A binder for this site on the molybdopterin synthase sulfur carrier subunit from Flavobacterium has to fit a chemically mixed surface. Aliphatic, aromatic, methionine and proline side chains lie across strands, loops and a short helical segment, interspersed with charged and polar groups. Covering nonpolar surface is generally favorable, but any polar group buried along with it gives up water and needs a new partner.

Target sequence: MEIKIIAFGSIAELTGKEITVQASDVDSLKVTLQELFPELADRKYAVAVNMKVVQENLELKQNDTVALMPPYSGG

Starting nanobody (VHH) sequence: QLQLQESGPGLVKPSETLSLTCTVSGGSIEGTIIMWGWIRQPPGKGLEWIGDIFDDGLTFYNPSLENRVTISVDTSKNQFSLKLSSVTAADTAVYYCARRQLDLEKPEEEEVRGQGTLVTVSS

The predicted pose of the binder on its target:
Amino acid sequence: MEIKIIAFGSIAELTGKEITVQASDVDSLKVTLQELFPELADRKYAVAVNMKVVQENLELKQNDTVALMPPYSGG
Amino acid sequence: QLQLQESGPGLVKPSETLSLTCTVSGGSIEGTIIMWGWIRQPPGKGLEWIGDIFDDGLTFYNPSLENRVTISVDTSKNQFSLKLSSVTAADTAVYYCARRQLDLEKPEEEEVRGQGTLVTVSS
């Protein structure tokens, strides 16, 4: 499945704001991102699918929108 | 108009738990991602991030504090809270709550921050 990802804040500095990856679920998406951007291994971020934060693995479908969100860092 | 207000005791004894509540009023949330956060500023120092929580309970904590901090949210009351255990004088600071709102169509982060409340850790 080809998945469009929108990244925010410090995550976007590593990946760019918009990227596309091949993934079938959230777990495989994270693995692919780490392979493409090794610096993500040491970064905390949340994943949202279709505007909903996910805490567990979720299958991804064509046309799903994925967001990568770093923690607050304004200090 | 969206407003955040910190509440809780301004004086906490060493070794006890600091407990604050943030009350949110004057706004609604549609089609956006909401993080509820706590930050603090010790006297004469810069801002320090404590943690964030999403409305579904997912948390991010500052690694230097994570063994002492718990953030919880009650979206039905538009409230979230901070508990910081085993406090020392180093935890004396002005504590702020904040709401960050992310929108996929407006990728800029929007932040609303409370006025802050001083918490002093002293015998």

Residues are numbered sequentially along each chain, without an antibody numbering scheme, and all mutations are in the binder. The structures and effects described here come from a computational model and, though plausible, have not been checked by experiment. Each round was made from, and compared with, the best design up to that point, called the parent sequence. The starting nanobody could not be placed reliably on the target.

Round 1 tested D56N in CDR2, where the uncertain placement left the aspartate without assignable contacts. Predicted affinity was essentially unchanged, and the parent sequence was kept. Exchanging the carboxylate for a neutral amide was not enough to define a binding mode.

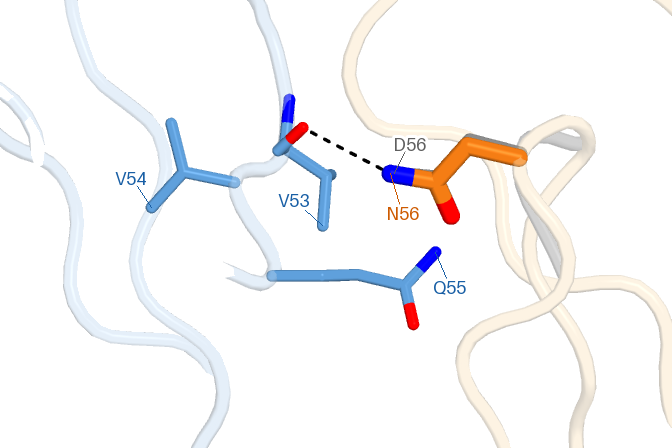
D56N is shown near target V53, V54 and Q55, with the old side chain in gray, the new one in orange and target residues in blue. Dashes in these pictures mark polar contacts in a single prediction; a bond that most other predictions lack is treated as absent in the text.

Round 2 made F54M, also in CDR2, at a phenylalanine whose partners were likewise unknown. The mutation was predicted to be harmful and was dropped. The complex remained poorly defined, so no particular contact could explain the preference for a rigid ring over a flexible thioether.

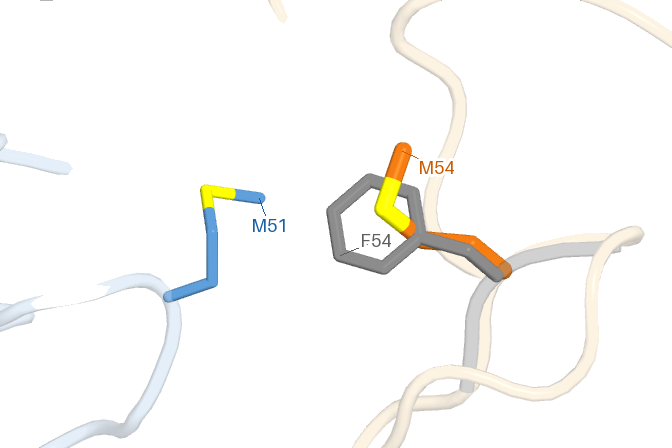
F54M is shown near target M51, with the old binder laid onto the new pose.

Round 3 combined E30P in CDR1, D56N in CDR2 and P107A in CDR3, none of which yet had reliable contacts. Predicted affinity increased, and the triple mutant became the parent sequence. A defined binding mode emerged in which binder N56 hydrogen-bonded to the backbone of target V53 and binder A107 rested against target K17, while binder P30 made no lasting contact. Because D56N alone had changed little, the gain probably required at least one of the other mutations.

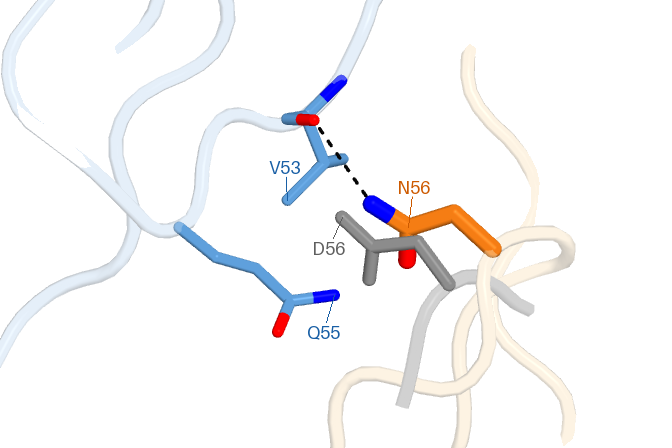
D56N is shown with target V53 and Q55.

Round 4 introduced G31N at a CDR1 glycine that only grazed target M51. This was expected to enhance affinity and was carried forward. The asparagine touched M51 just as lightly, but binder N56 now packed against target V53 and binder R100 gained a hydrogen bond to the backbone of target P70. Replacing a flexible glycine may have steadied the loop and helped the other CDRs settle.

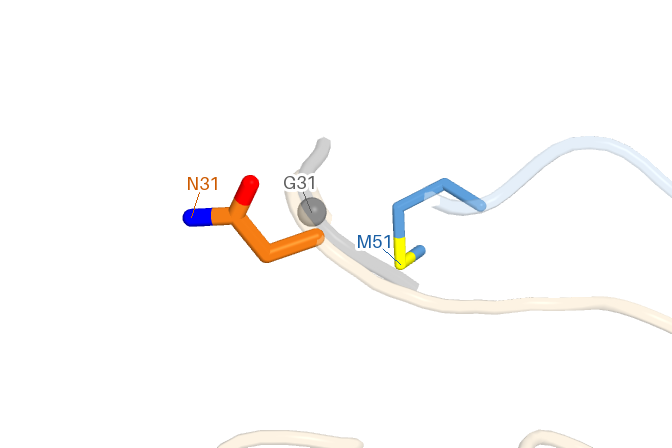
G31N is shown beside target M51.

In round 5, E110T replaced a CDR3 glutamate that had no persistent contact with the target. The mutation was predicted to be harmless but offered no advantage, and it was not retained. The threonine also stayed clear of the target, which suggests that the charge here mattered little.

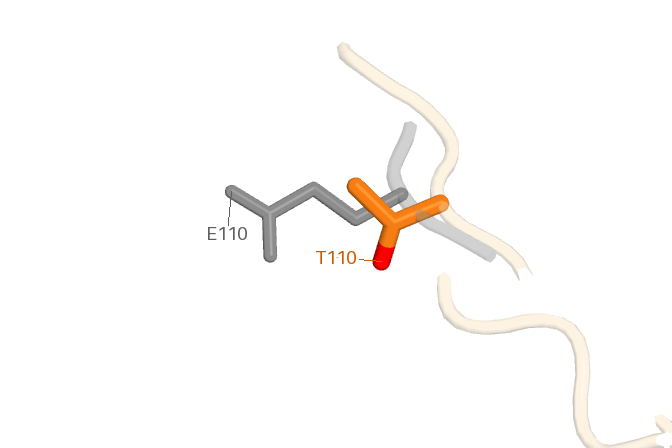
E110T is shown, with no target residue close enough to draw.

Round 6 joined T32M and M35Y in CDR1 with F54V in CDR2. Binder T32 and M35 had brushed target M51 and P70, respectively, whereas binder F54 lay against target A46, V53 and M69. Predicted affinity decreased, and the set was discarded. The new CDR1 residues kept the same marginal contacts, the valine reached only target V53, and binder F60 lost its packing against target P70. Loss of the ring at binder position 54 is a plausible cause, consistent with round 2, although the CDR1 mutations may have contributed.

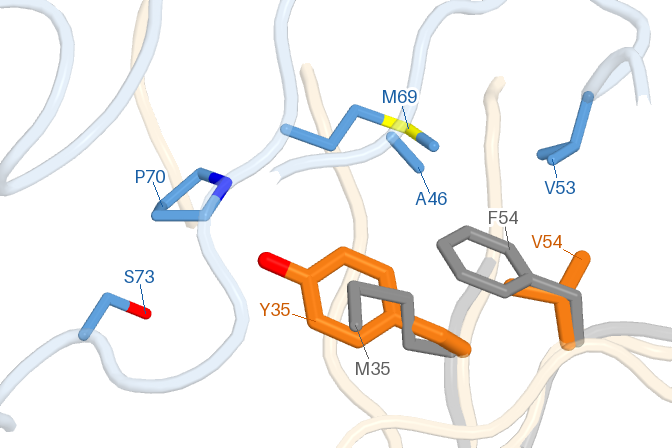
F54V and M35Y are shown with target A46, V53, M69, P70 and S73.

Round 7 comprised N56Y in CDR2 and R100Y and E108M in CDR3. The asparagine had packed against target V53, hydrogen-bonded to its backbone and used its own backbone to bond with target Q55. The arginine had hydrogen-bonded to the backbone of target P70 and P71 and lain against target Y72, while the glutamate skimmed target F8. The combination was expected to reduce affinity and was rejected.

The tyrosines preserved the packing against target V53 and Y72 but none of those hydrogen bonds, and the methionine remained peripheral. Binder L58 lost target Q55, although binder M35 and W49 gained packing against target Y72 and S73, respectively, and the backbone of binder A107 bonded to target K17. These gains may have been too weak to replace the lost polar interactions, but no single mutation could be blamed.

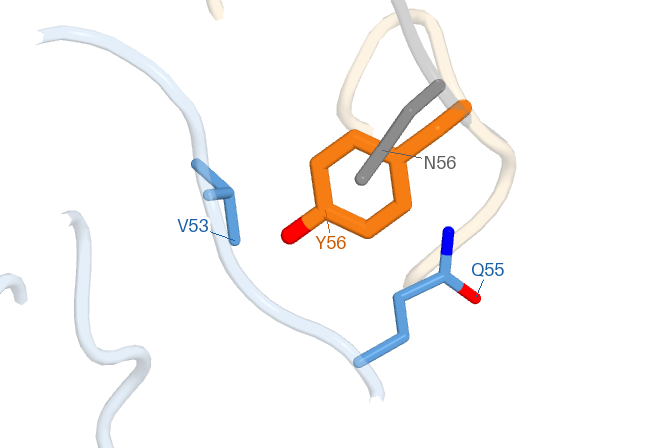
N56Y is shown with target V53 and Q55.

Round 8 placed I29P in CDR1, where the isoleucine had no stable target partner. It was predicted to be helpful and entered the parent sequence. The proline did not engage the target either, so contacts do not explain the gain. Its ring restricts backbone rotation and may have favored a loop shape suited to the complex.

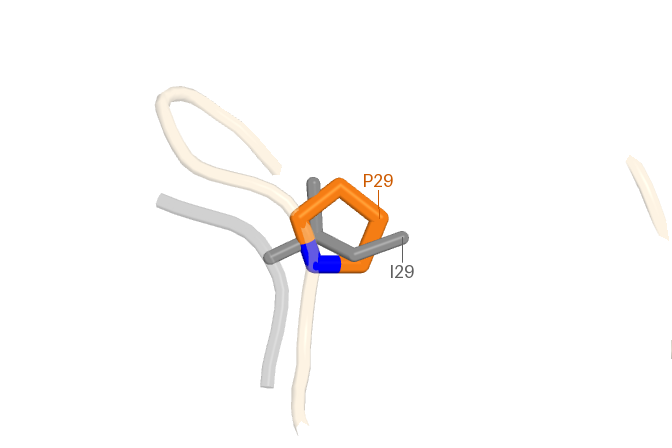
I29P is shown, with no target residue within drawing distance.

Round 9 examined F60V at a CDR2 phenylalanine that spanned target Y45, A46, P70 and P71. Predicted affinity decreased sharply, and the phenylalanine stayed. The valine held no steady contact, binder D52 lost its hydrogen bond to the backbone of target Y72, and binder N56 no longer packed against target V53. Binder P63 did gain contact with target K44. A short, branched side chain apparently could not bridge the target segments that the ring had joined.

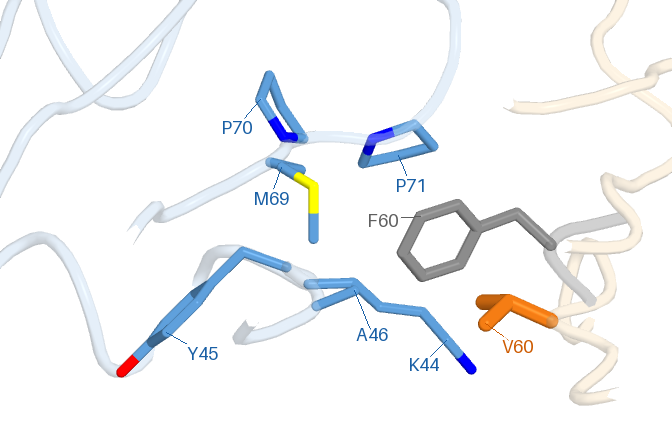
F60V is shown with target K44, Y45, A46, M69, P70 and P71.

In round 10, F60R replaced the same ring between target Y45, A46, P70 and P71 with a long, charged side chain. This was predicted to be very harmful and was not adopted. The arginine packed against target A46 and hydrogen-bonded to the backbone of target M69 and P70, but binder D52 and N56 lost the same contacts as in round 9. The new hydrogen bonds probably could not repay both the lost aromatic packing and the cost of partly desolvating a charge.

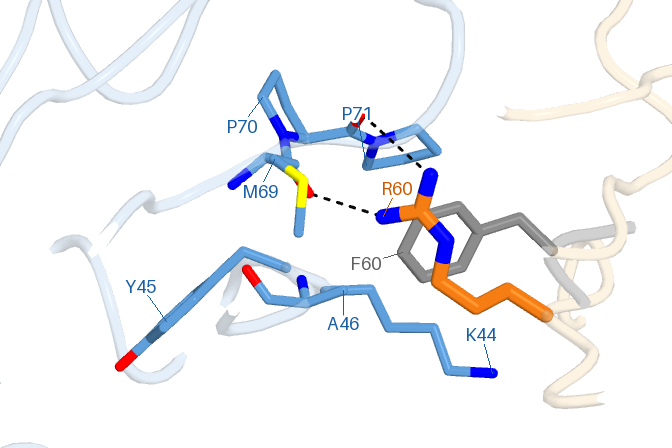
F60R is shown among target K44, Y45, A46, M69, P70 and P71.

Round 11 made S28V at a CDR1 serine with no sustained target contact. An increase in affinity was predicted, and the valine was kept. It too stayed off the target, leaving the result unexplained by contacts. A β-branched residue might have narrowed the range of conformations open to the loop.

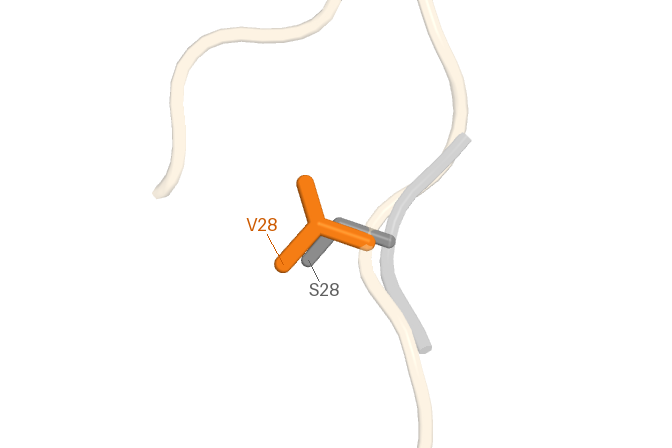
S28V is shown, with no target residue near enough to include.

Round 12 tested L104N at a CDR3 leucine that lay against target F8 and M51. The mutation was expected to reduce affinity greatly, so the leucine remained. The asparagine contacted target I6 and M51 but no longer F8. As the two side chains are similar in size, the likely difficulty was a polar amide among nonpolar neighbors, with no hydrogen bond to the target in return.

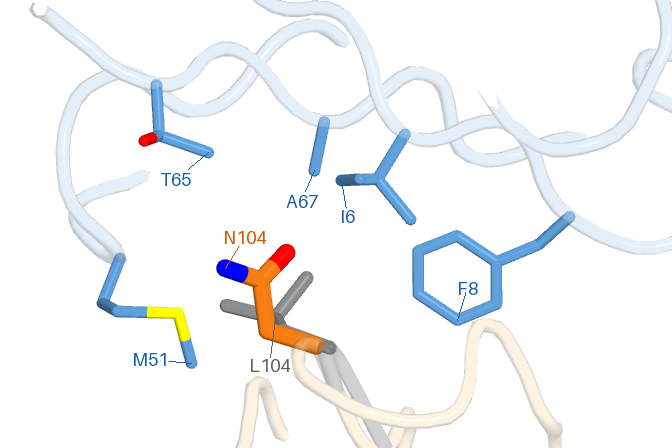
L104N is shown with target I6, F8, M51, T65 and A67.

Round 13 applied A107P, restoring the starting residue where the CDR3 alanine packed against target K17. Predicted affinity decreased steeply, and the reversal was rejected. The proline made only glancing contact with K17, although binder L104 gained target I6. Proline lacks a backbone NH and constrains the chain, and either property could have hindered a close approach. This isolated alanine's advantage over proline in the current parent sequence and suggests that P107A had contributed in round 3.

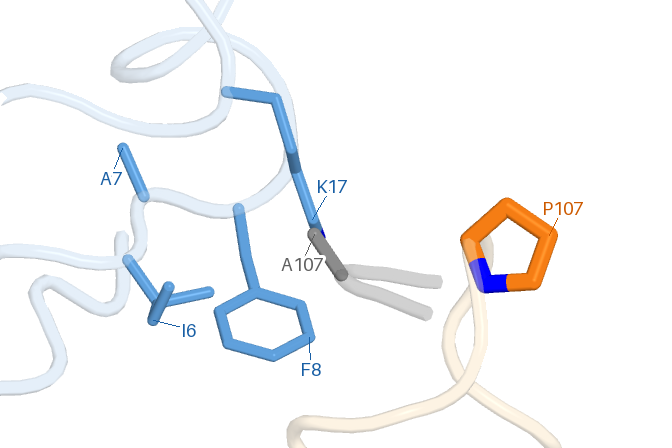
A107P is shown with target I6, A7, F8 and K17.

Round 14 tried F60M, a flexible, nonpolar substitute for the ring that contacted target Y45, A46, P70 and P71. A large decrease in affinity was predicted, and the parent sequence stood. The methionine lay against target K44, Y45 and A46 but missed the prolines. Binder N56 gained a hydrogen bond to target Q55, and binder L58 reached target V53. Taken with the valine and arginine results, this suggests that neither hydrophobicity nor length sufficed, and that the broad aromatic face suited the target's proline rings.

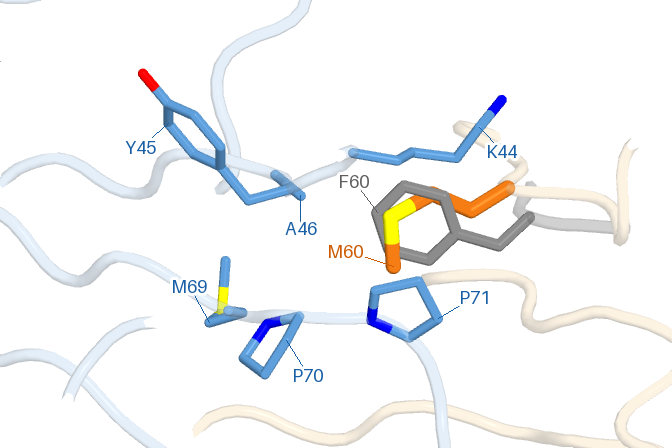
F60M is shown alongside target K44, Y45, A46, M69, P70 and P71.

Round 15 brought together D52K in CDR2 and E105M and A107L in CDR3. The aspartate had hydrogen-bonded to the backbone of target Y72, the glutamate had grazed target E18, and the alanine had rested on target K17. The set was predicted to be strongly harmful and was abandoned.

The lysine packed against target Y72 and S73 without the hydrogen bond, the methionine had no steady partner, and the leucine shifted to target I6 and E18. Binder L104 gained target I6, and binder E109 gained target F8 and a bond to the backbone of G9. However, binder N56, F60 and R100 lost packing against target V53, Y45 and Y72, respectively. Either the charge reversal or the altered CDR3 side chains could have displaced the interface, and their effects could not be separated.

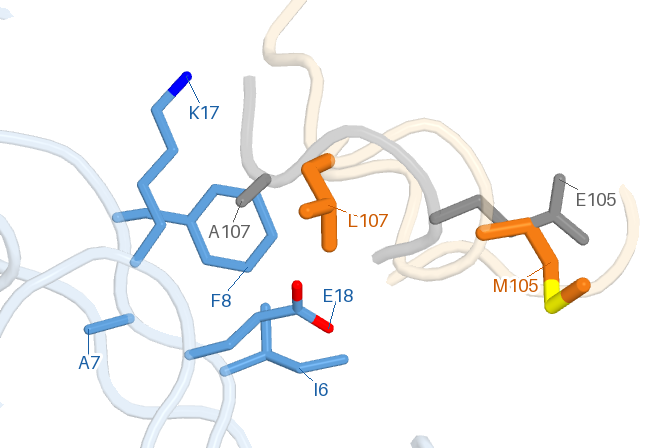
A107L and E105M are shown with target I6, A7, F8, K17 and E18.

In round 16, E108D shortened a CDR3 glutamate that lightly touched target F8 and K17. Affinity was expected to stay about the same, and the glutamate was kept. The aspartate brushed only F8. Binder D52 gained packing against target Y72 and the backbone of binder A107 bonded to target K17, while binder N56 lost packing against target Q55. Side-chain length seemed to matter little at this edge of the interface.

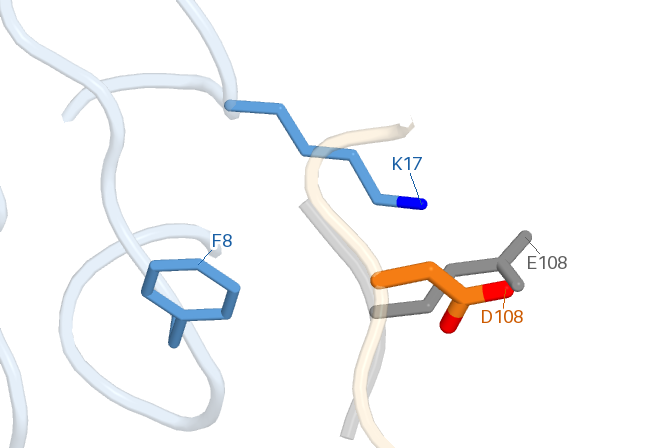
E108D is shown with target F8 and K17.

Round 17 introduced L102F at a CDR3 leucine seated against target F8 and M69. Predicted affinity increased, and the mutation joined the parent sequence. The phenylalanine kept the same partners, while binder M35 and L104 gained packing against target P71 and I6, respectively, and binder E109 hydrogen-bonded to the backbone of target G9. Aromatic rings pair well with other rings and with methionine sulfur, so the larger residue probably filled this patch more snugly.

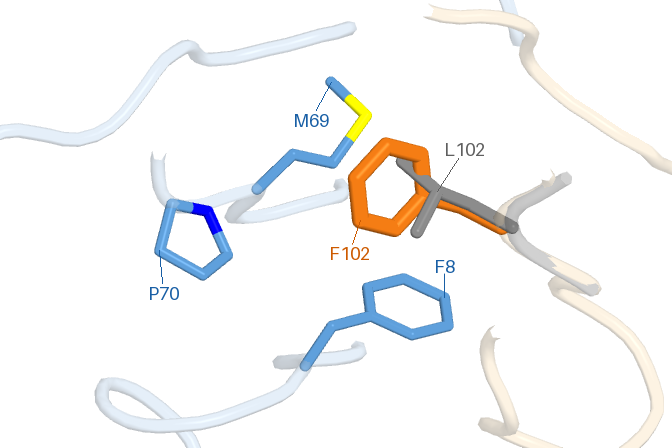
L102F is shown with target F8, M69 and P70.

Round 18 combined N31D in CDR1, G57D in CDR2 and L104P in CDR3. The asparagine and glycine had skimmed target M51 and Q55, respectively, and the leucine now contacted target I6, F8, M51 and A67. Together the mutations were expected to reduce affinity, and none was retained. Each new residue kept its predecessor's partners. Binder I33 gained target A48 and the backbone of binder Y61 bonded to target K44, but binder A107 lost its packing against target K17. The contacts gave no clear cause, though a distorted CDR3 and the added negative charges are both candidates.

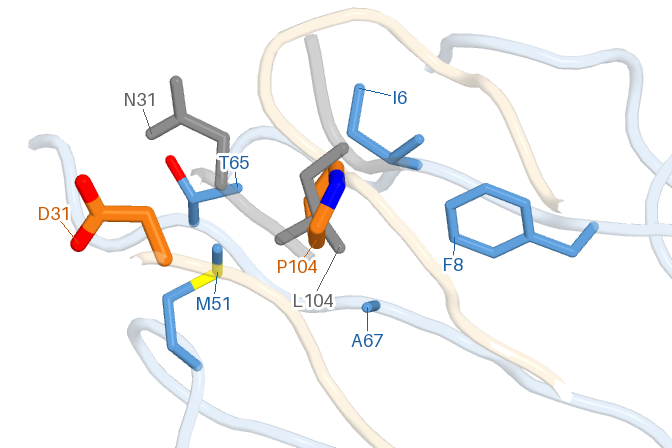
L104P and N31D are shown with target I6, F8, M51, T65 and A67.

Round 19 made I34P and W36D in CDR1 and E110T in CDR3, all at residues without persistent target contacts. The combination was predicted to be helpful and was adopted. The new residues also stayed off the target. Binder D52 gained packing against target P71, while binder R100 lost its hydrogen bonds to the backbone of target P70 and P71, so contacts do not readily explain the gain. Since E110T alone had been neutral, an indirect effect of the CDR1 pair is plausible. A tryptophan in the position of binder W36 normally sits in the core of an antibody domain, however, so folding with aspartate there would need checking.

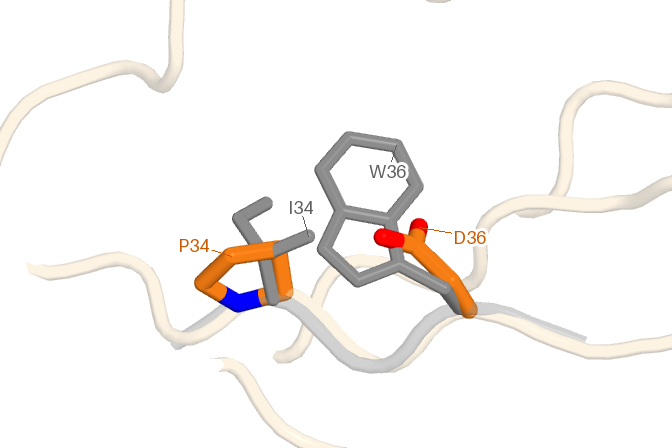
I34P and W36D are shown, with no target residue close enough to draw.

The product of round 19 was the best design overall, with predicted affinity far above that of the start and a confidently modelled interface. It carried S28V, I29P, E30P, G31N, I34P, W36D, D56N, L102F, P107A and E110T.

Final nanobody sequence: QLQLQESGPGLVKPSETLSLTCTVSGGVPPNTIPMDGWIRQPPGKGLEWIGDIFDNGLTFYNPSLENRVTISVDTSKNQFSLKLSSVTAADTAVYYCARRQFDLEKAEETEVRGQGTLVTVSS

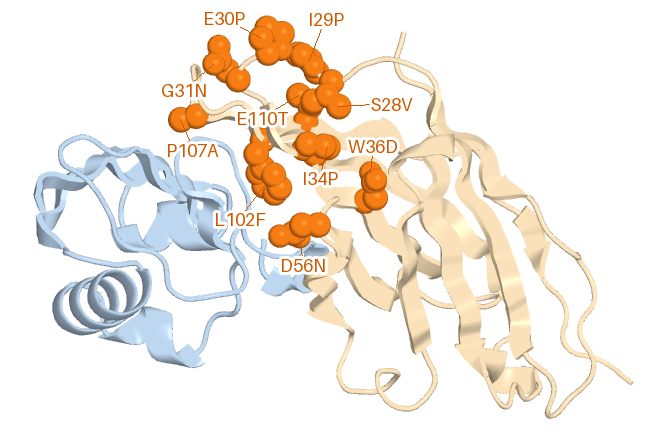
The whole final complex is shown with the target in pale blue, the binder in pale orange and the side chains that differ from the start as orange spheres.

The predictions favored a binder that covered this target's nonpolar patches with large hydrophobic side chains. In CDR2, binder F60 ended against target K44, Y45, A46 and P71, and valine, arginine and methionine were all very poor substitutes. Binder F54, over target A46, V53 and M69, was also best left aromatic. In CDR3, phenylalanine was preferred to leucine at binder position 102, against target F8 and M69, and leucine was strongly preferred to asparagine at 104, against target I6, F8, M51 and A67. Binder I33 added cover over target M51 and M69, and binder M35, R100 and framework residues I39 and W49 lined the target stretch from P71 to S73, although none of these was tested alone.

Around that core, the favored designs used compact residues for hydrogen bonds involving backbone atoms: binder D52 with target Y72, binder N56 with target V53 and Q55, and binder A107 with target K17. Away from the main contacts, V28, P29 and N31 in the binder's CDR1 each improved predicted affinity, possibly by shaping the loop. The predictions argued against removing the rings at binder positions 54 and 60, placing a polar side chain at 104 or putting proline at 107. Bulkier residues at 52, 56 and 107 were disfavored with less certainty, because they were tried only alongside other mutations.